# Designing a nanobody against a Streptomyces NUMOD4 domain-containing protein

Target, a NUMOD4 domain-containing protein from Streptomyces: MRIGGGDRMSQPVITEEWRKIPGFKPIYEVSNFGEVRSWGHLAQGRTLNVRLHSVTGLPEVRVARKGQRGCRAEYVHKLVALAFPEEEK

Starting nanobody, numbered sequentially rather than by an antibody scheme: QVQLQESGGGLVQAGGSLRLSCAASGFTSSIDLMGWYRQAPGKEREFVAAISRYGLIYYADSVKGRFTISRDNAKNTVYLQMNSLKPEDTAVYYCAAEEFGGDPEFTYWGQGTQVTVSS

Predicted starting complex, target first:
């Protein structure tokens, strides 16, 4: 990518930030890059496998909410939205 | 009253380009995901592309490298730049939106805009 002539300032560096996901077990984190990881017993921060929903085509991961036994499919973009809320006008 | 209004459809020769737009209005909360689906005659509706309010972008494999989705959050408008169009891209294109905090799937749909690619 070329930004005009002469010396150009570099693009801002956007670094991956990880946050816990409100309402979900505290072993799970989601990043601003749309990755989900688990710190559960044997996971050691492993990034979770993403599968595409067969109808919507959107990526999902299997995670457990607080108090839930077992995992259920959750859309990655919903987890990001919970962890990275934007200021509303 | 929630409305999604598509525009930019039409007839184009193979190899050509079109830019679709979809403006959303009437939402009481912010819109999280906006996207595009398409349906050709006799086929099921299929996913094309989606973009979240954070800029996370998803594409169907069949359109990667040819289509580009973008979004103007201030205008609640999503765009689909379609390049290198093929006859197989002929379909009605539907805009879809999901409210922040709403159902986990798209619940609001536009009326559709026809895209026809002639060989």
């Amino acid at each position: 990518m070329r930004i005009g002539g002469g010396d150009r300032m570099s693009q801002p560096v956007i670094t991956e930030e990880w946050r816990k996901i409100p309402g979900f077990k505290p072993i799970y984190e989601v990043s601003n890059f749309g990755e989900v990881r688990s710190w559960g017993h044997l996971a050691q921060g492993r990034t979770l496998n993403v599968r595409l929903h067969s109808v919507t085509g959107l990526p999902e991961v299997r995670v457990a909410r607080k108090g839930q036994r077992g995992c259920r499919a959750e859309y990655v973009h919903k987890l990001v939205a919970l962890a990275f809320p934007e200021e509303e006008k | 009253q929630v409305q999604l209004q598509e525009s930019g459809g039409g007839l184009v020769q193979a190899g050509g380009s079109l830019r679709l737009s979809c403006a959303a209005s009437g939402f009481t909360s912010s819109i999280d995901l906006m996207g595009w689906y398409r349906q050709a005659p006799g086929k099921e509706r299929e996913f094309v592309a989606a973009i979240s309010r954070y800029g996370l972008i998803y594409y169907a494999d069949s359109v990667k490298g040819r289509f580009t989705i973008s979004r103007d959050n201030a205008k609640n408008t999503v765009y689909l730049q379609m390049n290198s169009l093929k006859p197989e891209d002929t379909a009605v294109y539907y805009c879809a939106a999901e409210e922040f905090g709403g159902d986990p799937e798209f619940t609001y749909w536009g009326q559709g805009t026809q895209v026809t690619v002639s060989s």

All structures and binding effects here are computed estimates that only experiments could confirm.

## Variant 1: A50→K, Y54→E

What happens when the nanobody's CDR2 loop gains two charged residues?

Prediction: The modelled interaction gets much weaker, so the starting design stays. Binder A50 originally grazes target L58, while Y54 rests on target F84 and hydrogen-bonds to the backbone there. The variant has no reliable pose, but charges plausibly suit these hydrophobic neighbours poorly.

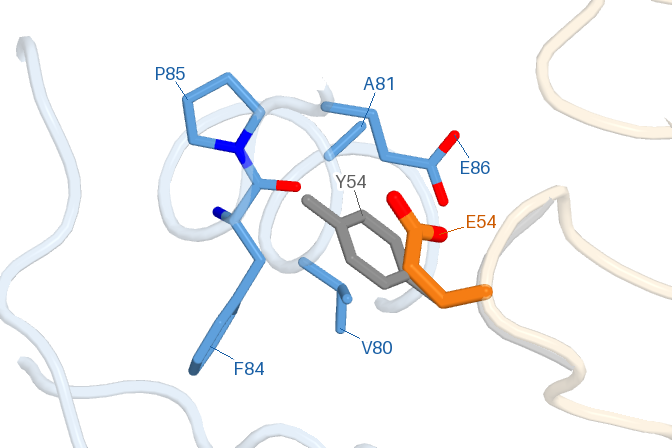
Y54→E overlaid on the earlier pose, with the old side chain gray, the new one orange, and target residues including F84 and P85 blue. Here and below, any dashes link polar atoms that lie close in one sampled model; some don't hold up in repeat predictions, and the text doesn't count them.

## Variant 2: A50→V, L56→I, E105→Y

How do two conservative CDR2 mutations fare alongside a tyrosine in CDR3?

Prediction: This variant is less likely to bind, by the model, and is dropped. Beforehand, binder A50 skims target L58, L56 nestles against target F33, G34 and V80, and E105 hydrogen-bonds to target Y75. The new shapes may fit badly, though no dependable pose emerges to show how.

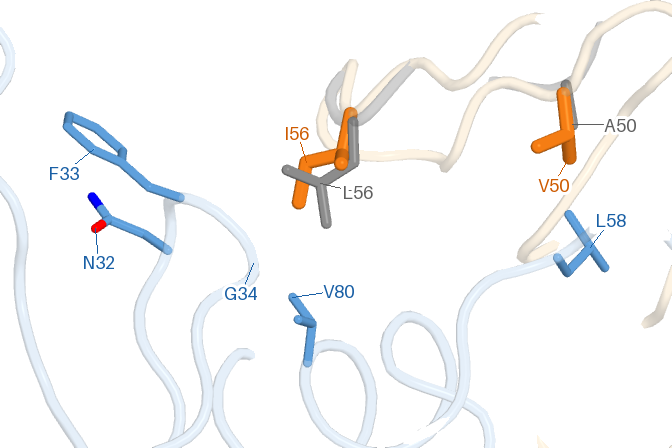
L56→I and A50→V overlaid on the earlier pose, near target F33, L58 and V80.

## Variant 3: Y54→L, F100→L

What if leucine replaces one aromatic residue in CDR2 and another in CDR3?

Prediction: The pair is predicted to be strongly beneficial, giving the best design so far. Binder L54 still meets target F84 but loses tyrosine's hydrogen bonds to the backbone of F84 and P85. Binder position 100 loosens its contact with target A81, while binder Y58 gains one with target H77. Smaller side chains may let the nanobody settle better, although neither mutation can be credited alone.

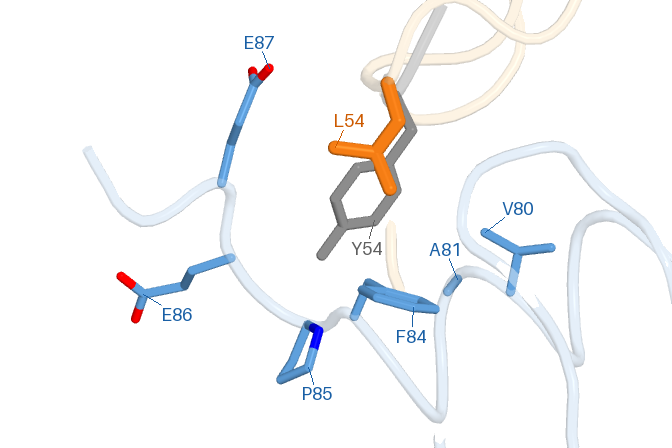
Y54→L beside target F84, P85 and E87.

## Variant 4: Y58→D, G101→E

What does adding an acidic residue to both CDR2 and CDR3 do?

Prediction: Modelled binding becomes far weaker, and variant 3 stays. Binder Y58 had lain against target P59 and H77, with G101 near target K78. The nanobody now adopts a different pose, its new acids only brushing target Q44 and R62. Losing the ring may remove an anchor.

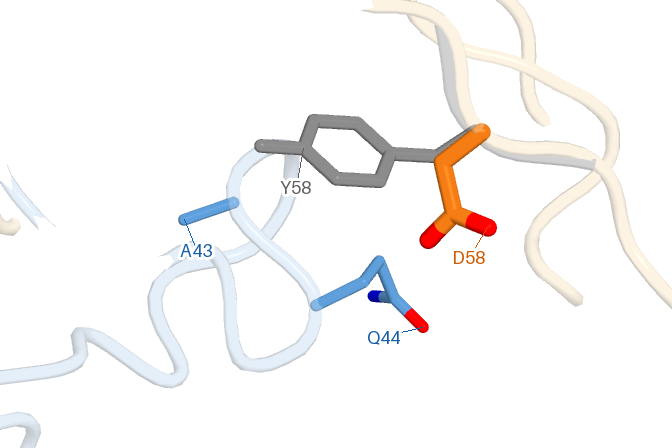
Y58→D near target A43 and Q44, with the old binder overlaid on the new pose.

## Variant 5: S30→P, P104→E, E105→A

Suppose CDR1 gains a proline while CDR3 loses one and shifts its glutamate back a place: what follows?

Prediction: The modelled interaction gets stronger, and all three mutations are carried forward. Binder E104 trades proline's contact with target Y75 for a backbone hydrogen bond to target K78. Binder A105 stays against Y75 without the former hydrogen bond, and P30 makes no lasting contact. Since binder E98 and D103 each lose a contact with K78, the gain has no clear structural explanation.

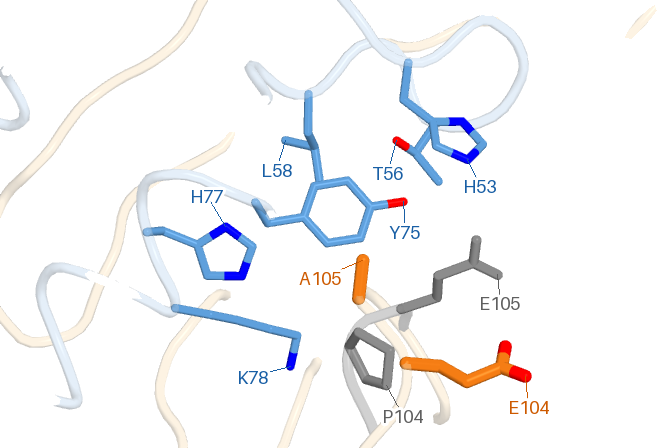
E105→A and P104→E with target T56, Y75 and K78.

## Variant 6: L56→E

How does glutamate compare with leucine at this CDR2 position?

Prediction: It is predicted to be strongly deleterious, so variant 5 stays. Binder L56 fits against target F33, G34 and V80. Glutamate keeps the V80 contact and hydrogen-bonds to the G34 backbone, but loses the other packing. The new bond probably cannot repay the cost of drawing a charge out of water onto a hydrophobic patch.

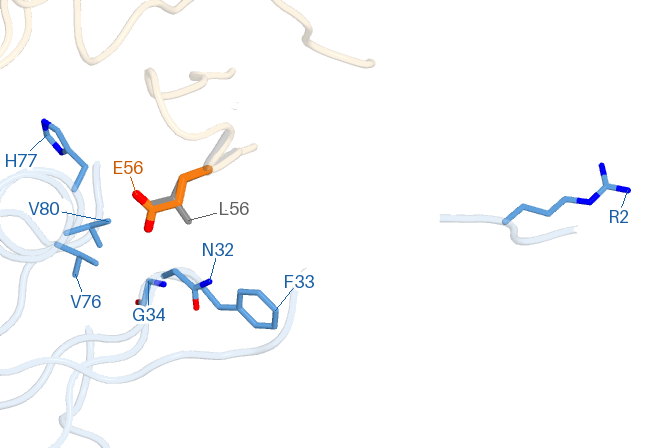
L56→E among target F33, G34 and V80.

## Variant 7: R53→W, L54→N, L56→V

What comes of rebuilding CDR2 with tryptophan, asparagine and valine?

Prediction: By the model, binding is much less likely, and the set is discarded. Binder W53 engages target P85 and E86, N54 leaves target E87 to hydrogen-bond with the F84 backbone, and V56 keeps leucine's partners. Binder E104, however, loses its bond to target K78. That loss or reduced hydrophobic bulk at positions 54 and 56 may outweigh the additions.

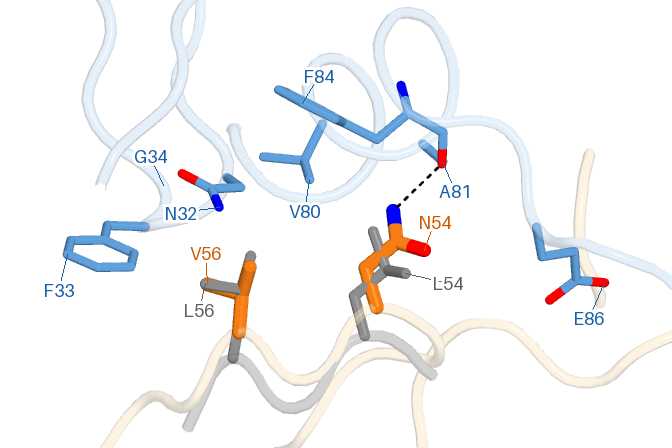
L56→V and L54→N with target F33, V80 and F84.

## Variant 8: D32→Y, I57→M, E104→P

How does one mutation in each CDR play out, including a return to proline at 104?

Prediction: The modelled interaction weakens greatly, leaving variant 5 in place. Binder Y32 and M57 turn glancing contacts with target A81 and R2, respectively, into closer ones. Binder P104 loses the backbone hydrogen bond to target K78, perhaps because proline restricts the loop's shape, though its effect is not isolated.

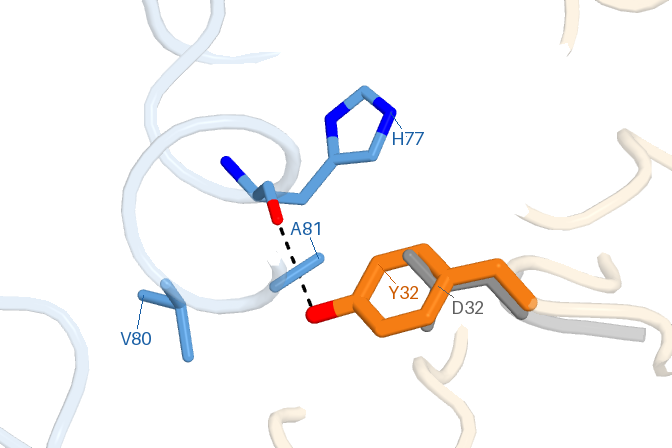
D32→Y near target H77, V80 and A81.

## Variant 9: F106→M

What if a flexible methionine replaces this CDR3 ring?

Prediction: The mutation is predicted to be beneficial and joins the best design so far. Binder F106 presses against target L58, whereas M106 only skims it. Contacts alone do not explain the gain, but a slimmer side chain might ease crowding.

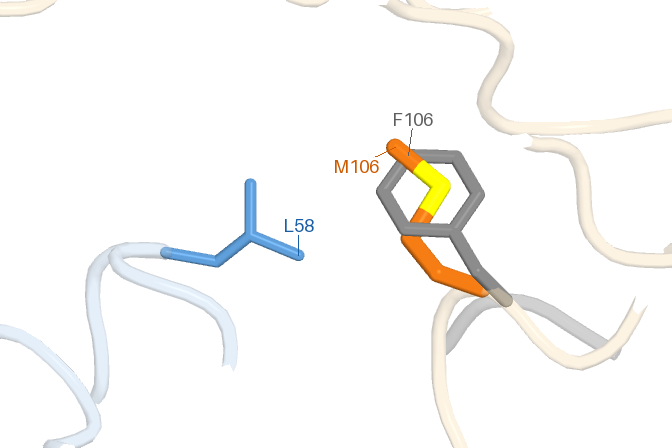
F106→M beside target L58.

## Variant 10: R53→H, E98→D, D103→E

What follows when CDR2 takes a histidine and two CDR3 acids swap lengths?

Prediction: The model makes this variant less likely to bind, so variant 9 stays. Binder position 53 shifts from target E87 to E86, and position 103 loses its salt bridge to target R65. The shorter binder D98 retains polar bonds to target H77 and K78 but no longer lies snugly against H77. Any of these could contribute.

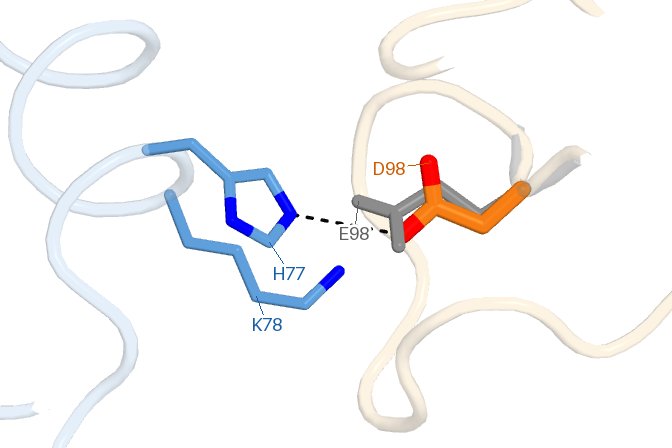
E98→D with target H77 and K78.

## Variant 11: Y58→S

How does this CDR2 position respond to keeping a hydroxyl without the ring?

Prediction: The modelled interaction gets weaker, and tyrosine is retained. Binder Y58 spans target P59 and H77, while serine reaches only P59. Binder E98 also loses its packing with H77, although A105 gains some with target T56. The ring's broad surface appears to support the fit around H77.

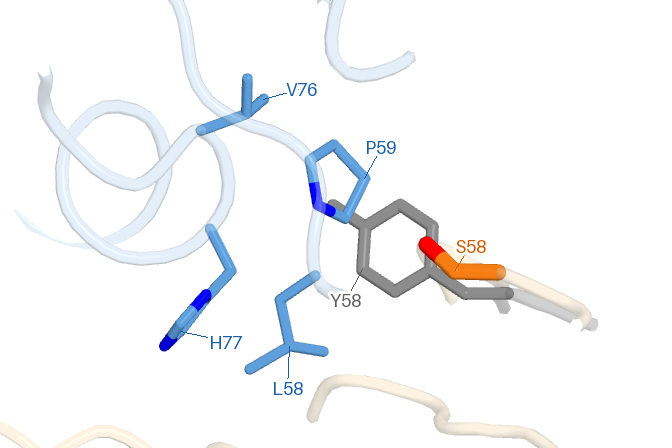
Y58→S near target P59 and H77.

## Variant 12: L56→E, L100→V, G101→R

What happens when glutamate in CDR2 comes with valine and arginine in CDR3?

Prediction: The combination is predicted to be highly deleterious and is dropped. Previously, binder L56 covers the target's F33 and V80 patch, L100 grazes target A81, and the G101 backbone bonds to target K78. The variant cannot be placed reliably, but variant 6 suggests that L56→E could be enough to explain the loss.

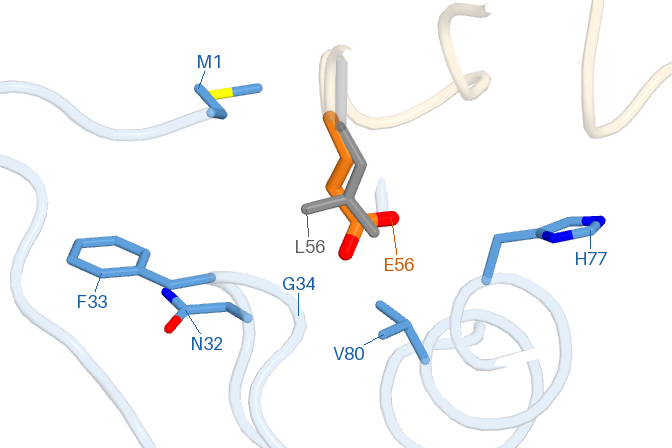
L56→E overlaid on the earlier pose, near target F33, H77 and V80.

## Variant 13: R53→Y, L54→Y, G101→M

How do neighbouring CDR2 tyrosines fare with a CDR3 methionine?

Prediction: Binding is less likely, by the model, and variant 9 stays. Binder Y53 loses arginine's contact with target E87, while Y54 keeps leucine's partners. The backbone hydrogen bond to target K78 disappears at binder position 101 and appears at E99, and binder D103 approaches target E74. Repulsion between those last two acids may contribute.

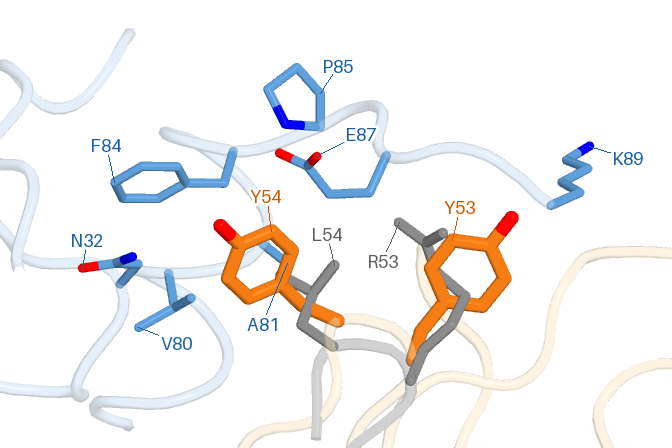
L54→Y and R53→Y with target F84, P85 and E87.

## Variant 14: L33→I, R53→P, E98→Y

What results from isoleucine in CDR1, proline in CDR2 and tyrosine in CDR3?

Prediction: A much weaker modelled interaction rules this set out. Binder I33 preserves contact with target L58 and H77, but P53 hardly reaches target E87. Binder Y98 still touches H77, yet forfeits the hydrogen bond to it and the salt bridge to target K78. Losing those bonds is a plausible cause, alongside contacts shed by binder L56, Y58 and G102.

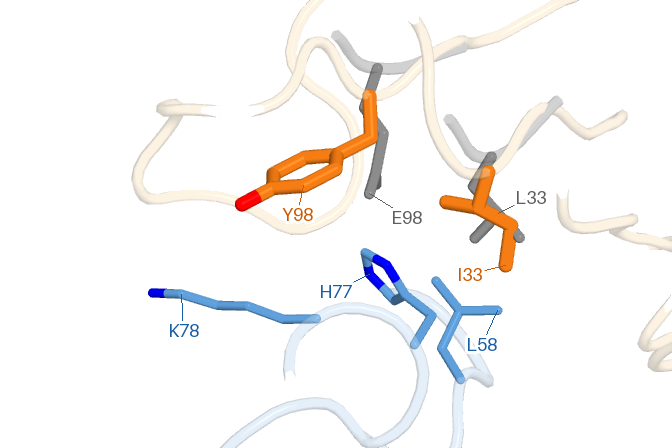
E98→Y and L33→I with target L58, H77 and K78.

## Variant 15: R53→V, L56→F, L100→I

What if CDR2 becomes more hydrophobic while a CDR3 leucine changes its branching?

Prediction: The variant is far less likely to bind, by the model, and is set aside. Before mutation, binder R53 meets target E87, L100 brushes target A81, and L56 sits among target F33, G34, H77 and V80. Phenylalanine might overfill that space, but there is no trustworthy pose to check.

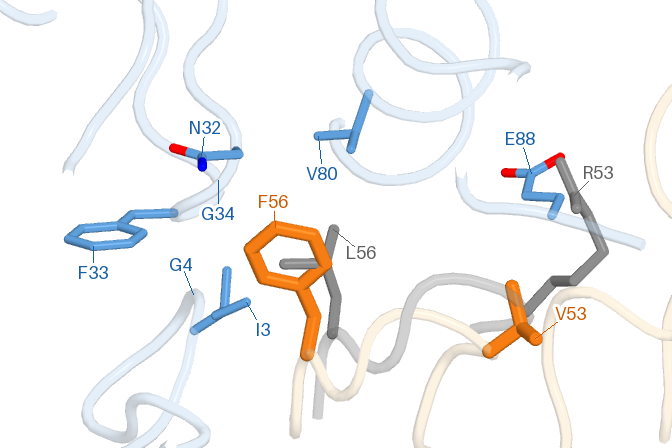
L56→F and R53→V with target F33, V80 and E88.

## Variant 16: D103→E

What does lengthening this CDR3 acid do on its own?

Prediction: The mutation is predicted to be neutral and is not adopted. Binder D103 forms a salt bridge with target R65, whereas E103 only skirts target Y75 and K78. The bridge therefore seems dispensable, which points toward R53→H or E98→D as the trouble in variant 10.

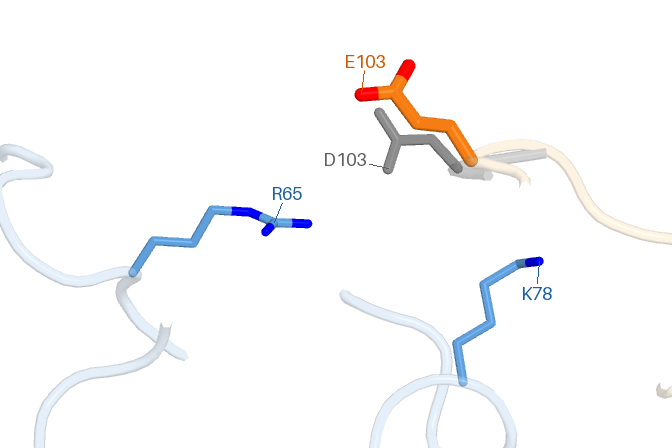
D103→E with target R65 and K78.

## Variant 17: D32→S, L56→V

How does the design respond to smaller side chains in CDR1 and CDR2?

Prediction: Its modelled interaction gets weaker, so neither mutation is kept. Binder position 32 loses faint contacts with target H77 and A81. Binder V56 holds on to target F33 but lets go of G34, H77 and V80. Valine may be too short here, although the two effects are not separated.

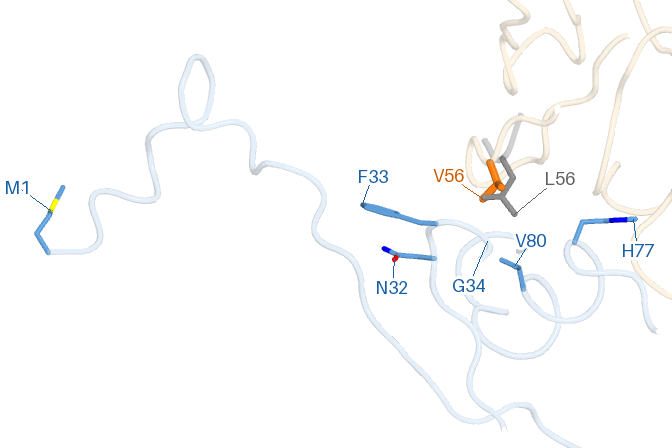
L56→V among target F33, G34, H77 and V80.

## Variant 18: R53→K, D103→K

What happens when lysine preserves a CDR2 charge and reverses one in CDR3?

Prediction: The modelled interaction is about unchanged, and variant 9 stays. Binder K53 exchanges arginine's contact with target E87 for a salt bridge to E86, while K103 loses the bridge to target R65. The effects could cancel, or both could be small, as is common for exposed charge pairs.

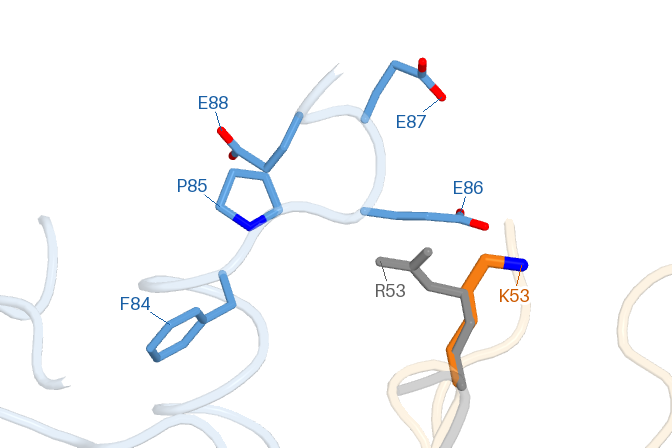
R53→K near target E86, E87 and E88.

## Variant 19: A105→Y

What does a large aromatic side chain do in place of this CDR3 alanine?

Prediction: It is predicted to be strongly deleterious, and alanine stays. Binder Y105 keeps the contact with target Y75 and adds one with target T56, so the contacts do not explain the loss. The ring may strain the loop's fit, which would also be consistent with variant 2.

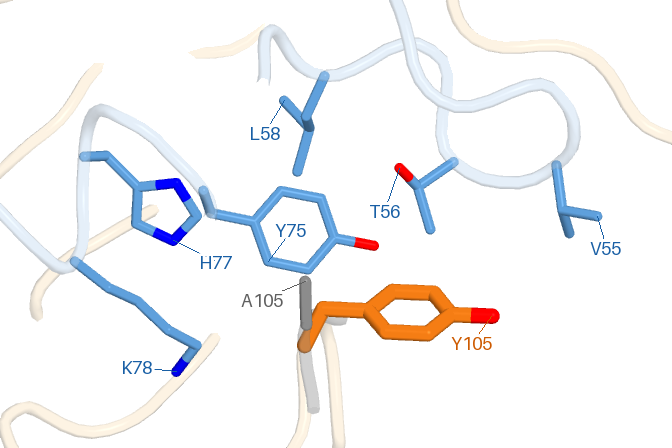
A105→Y with target T56, L58 and Y75.

## The resulting design

The overall best is variant 9, carrying S30→P, Y54→L, F100→L, P104→E, E105→A and F106→M. Its interface is modelled with confidence, and it is predicted to be much more likely to bind than the starting nanobody.

Final sequence: QVQLQESGGGLVQAGGSLRLSCAASGFTSPIDLMGWYRQAPGKEREFVAAISRLGLIYYADSVKGRFTISRDNAKNTVYLQMNSLKPEDTAVYYCAAEELGGDEAMTYWGQGTQVTVSS

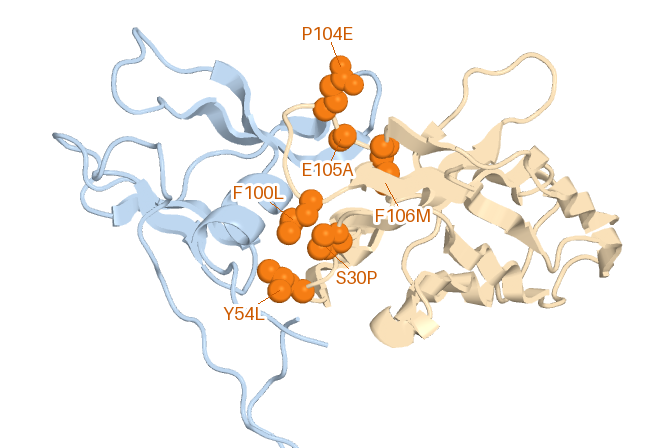
The final complex, with the target pale blue, the binder pale orange and side chains that differ from the start as orange spheres.

## What this target wants from a binder

The predictions favor well-fitted hydrophobic side chains in CDR2. Single mutations support leucine at binder position 56, against target F33, G34 and V80, and tyrosine at 58, across target P59 and H77. Leucine also seems to suit position 54 beside target F84, though that evidence comes from combined mutations. Binder L33 and framework residues Y37 and F47 cover the target's T56 to L58 stretch, but are never tested individually.

In CDR3, the predictions favor polar bonds around target H77 and K78. Binder E98 reaches both, and the backbones of G101, G102 and E104 also bond to K78. Nearby, less bulk is preferred: alanine over tyrosine at 105, and methionine over phenylalanine at 106. Binder position 103 appears tolerant, while at 53 only lysine replaces arginine in a variant with no predicted loss.

The predictions argue against an acid at binder position 56, removal of the ring at 58 and tyrosine at 105, and more tentatively against disturbing the bonds to target K78. An added contact is not enough to make a mutation favorable, since several variants gain one while their modelled binding weakens.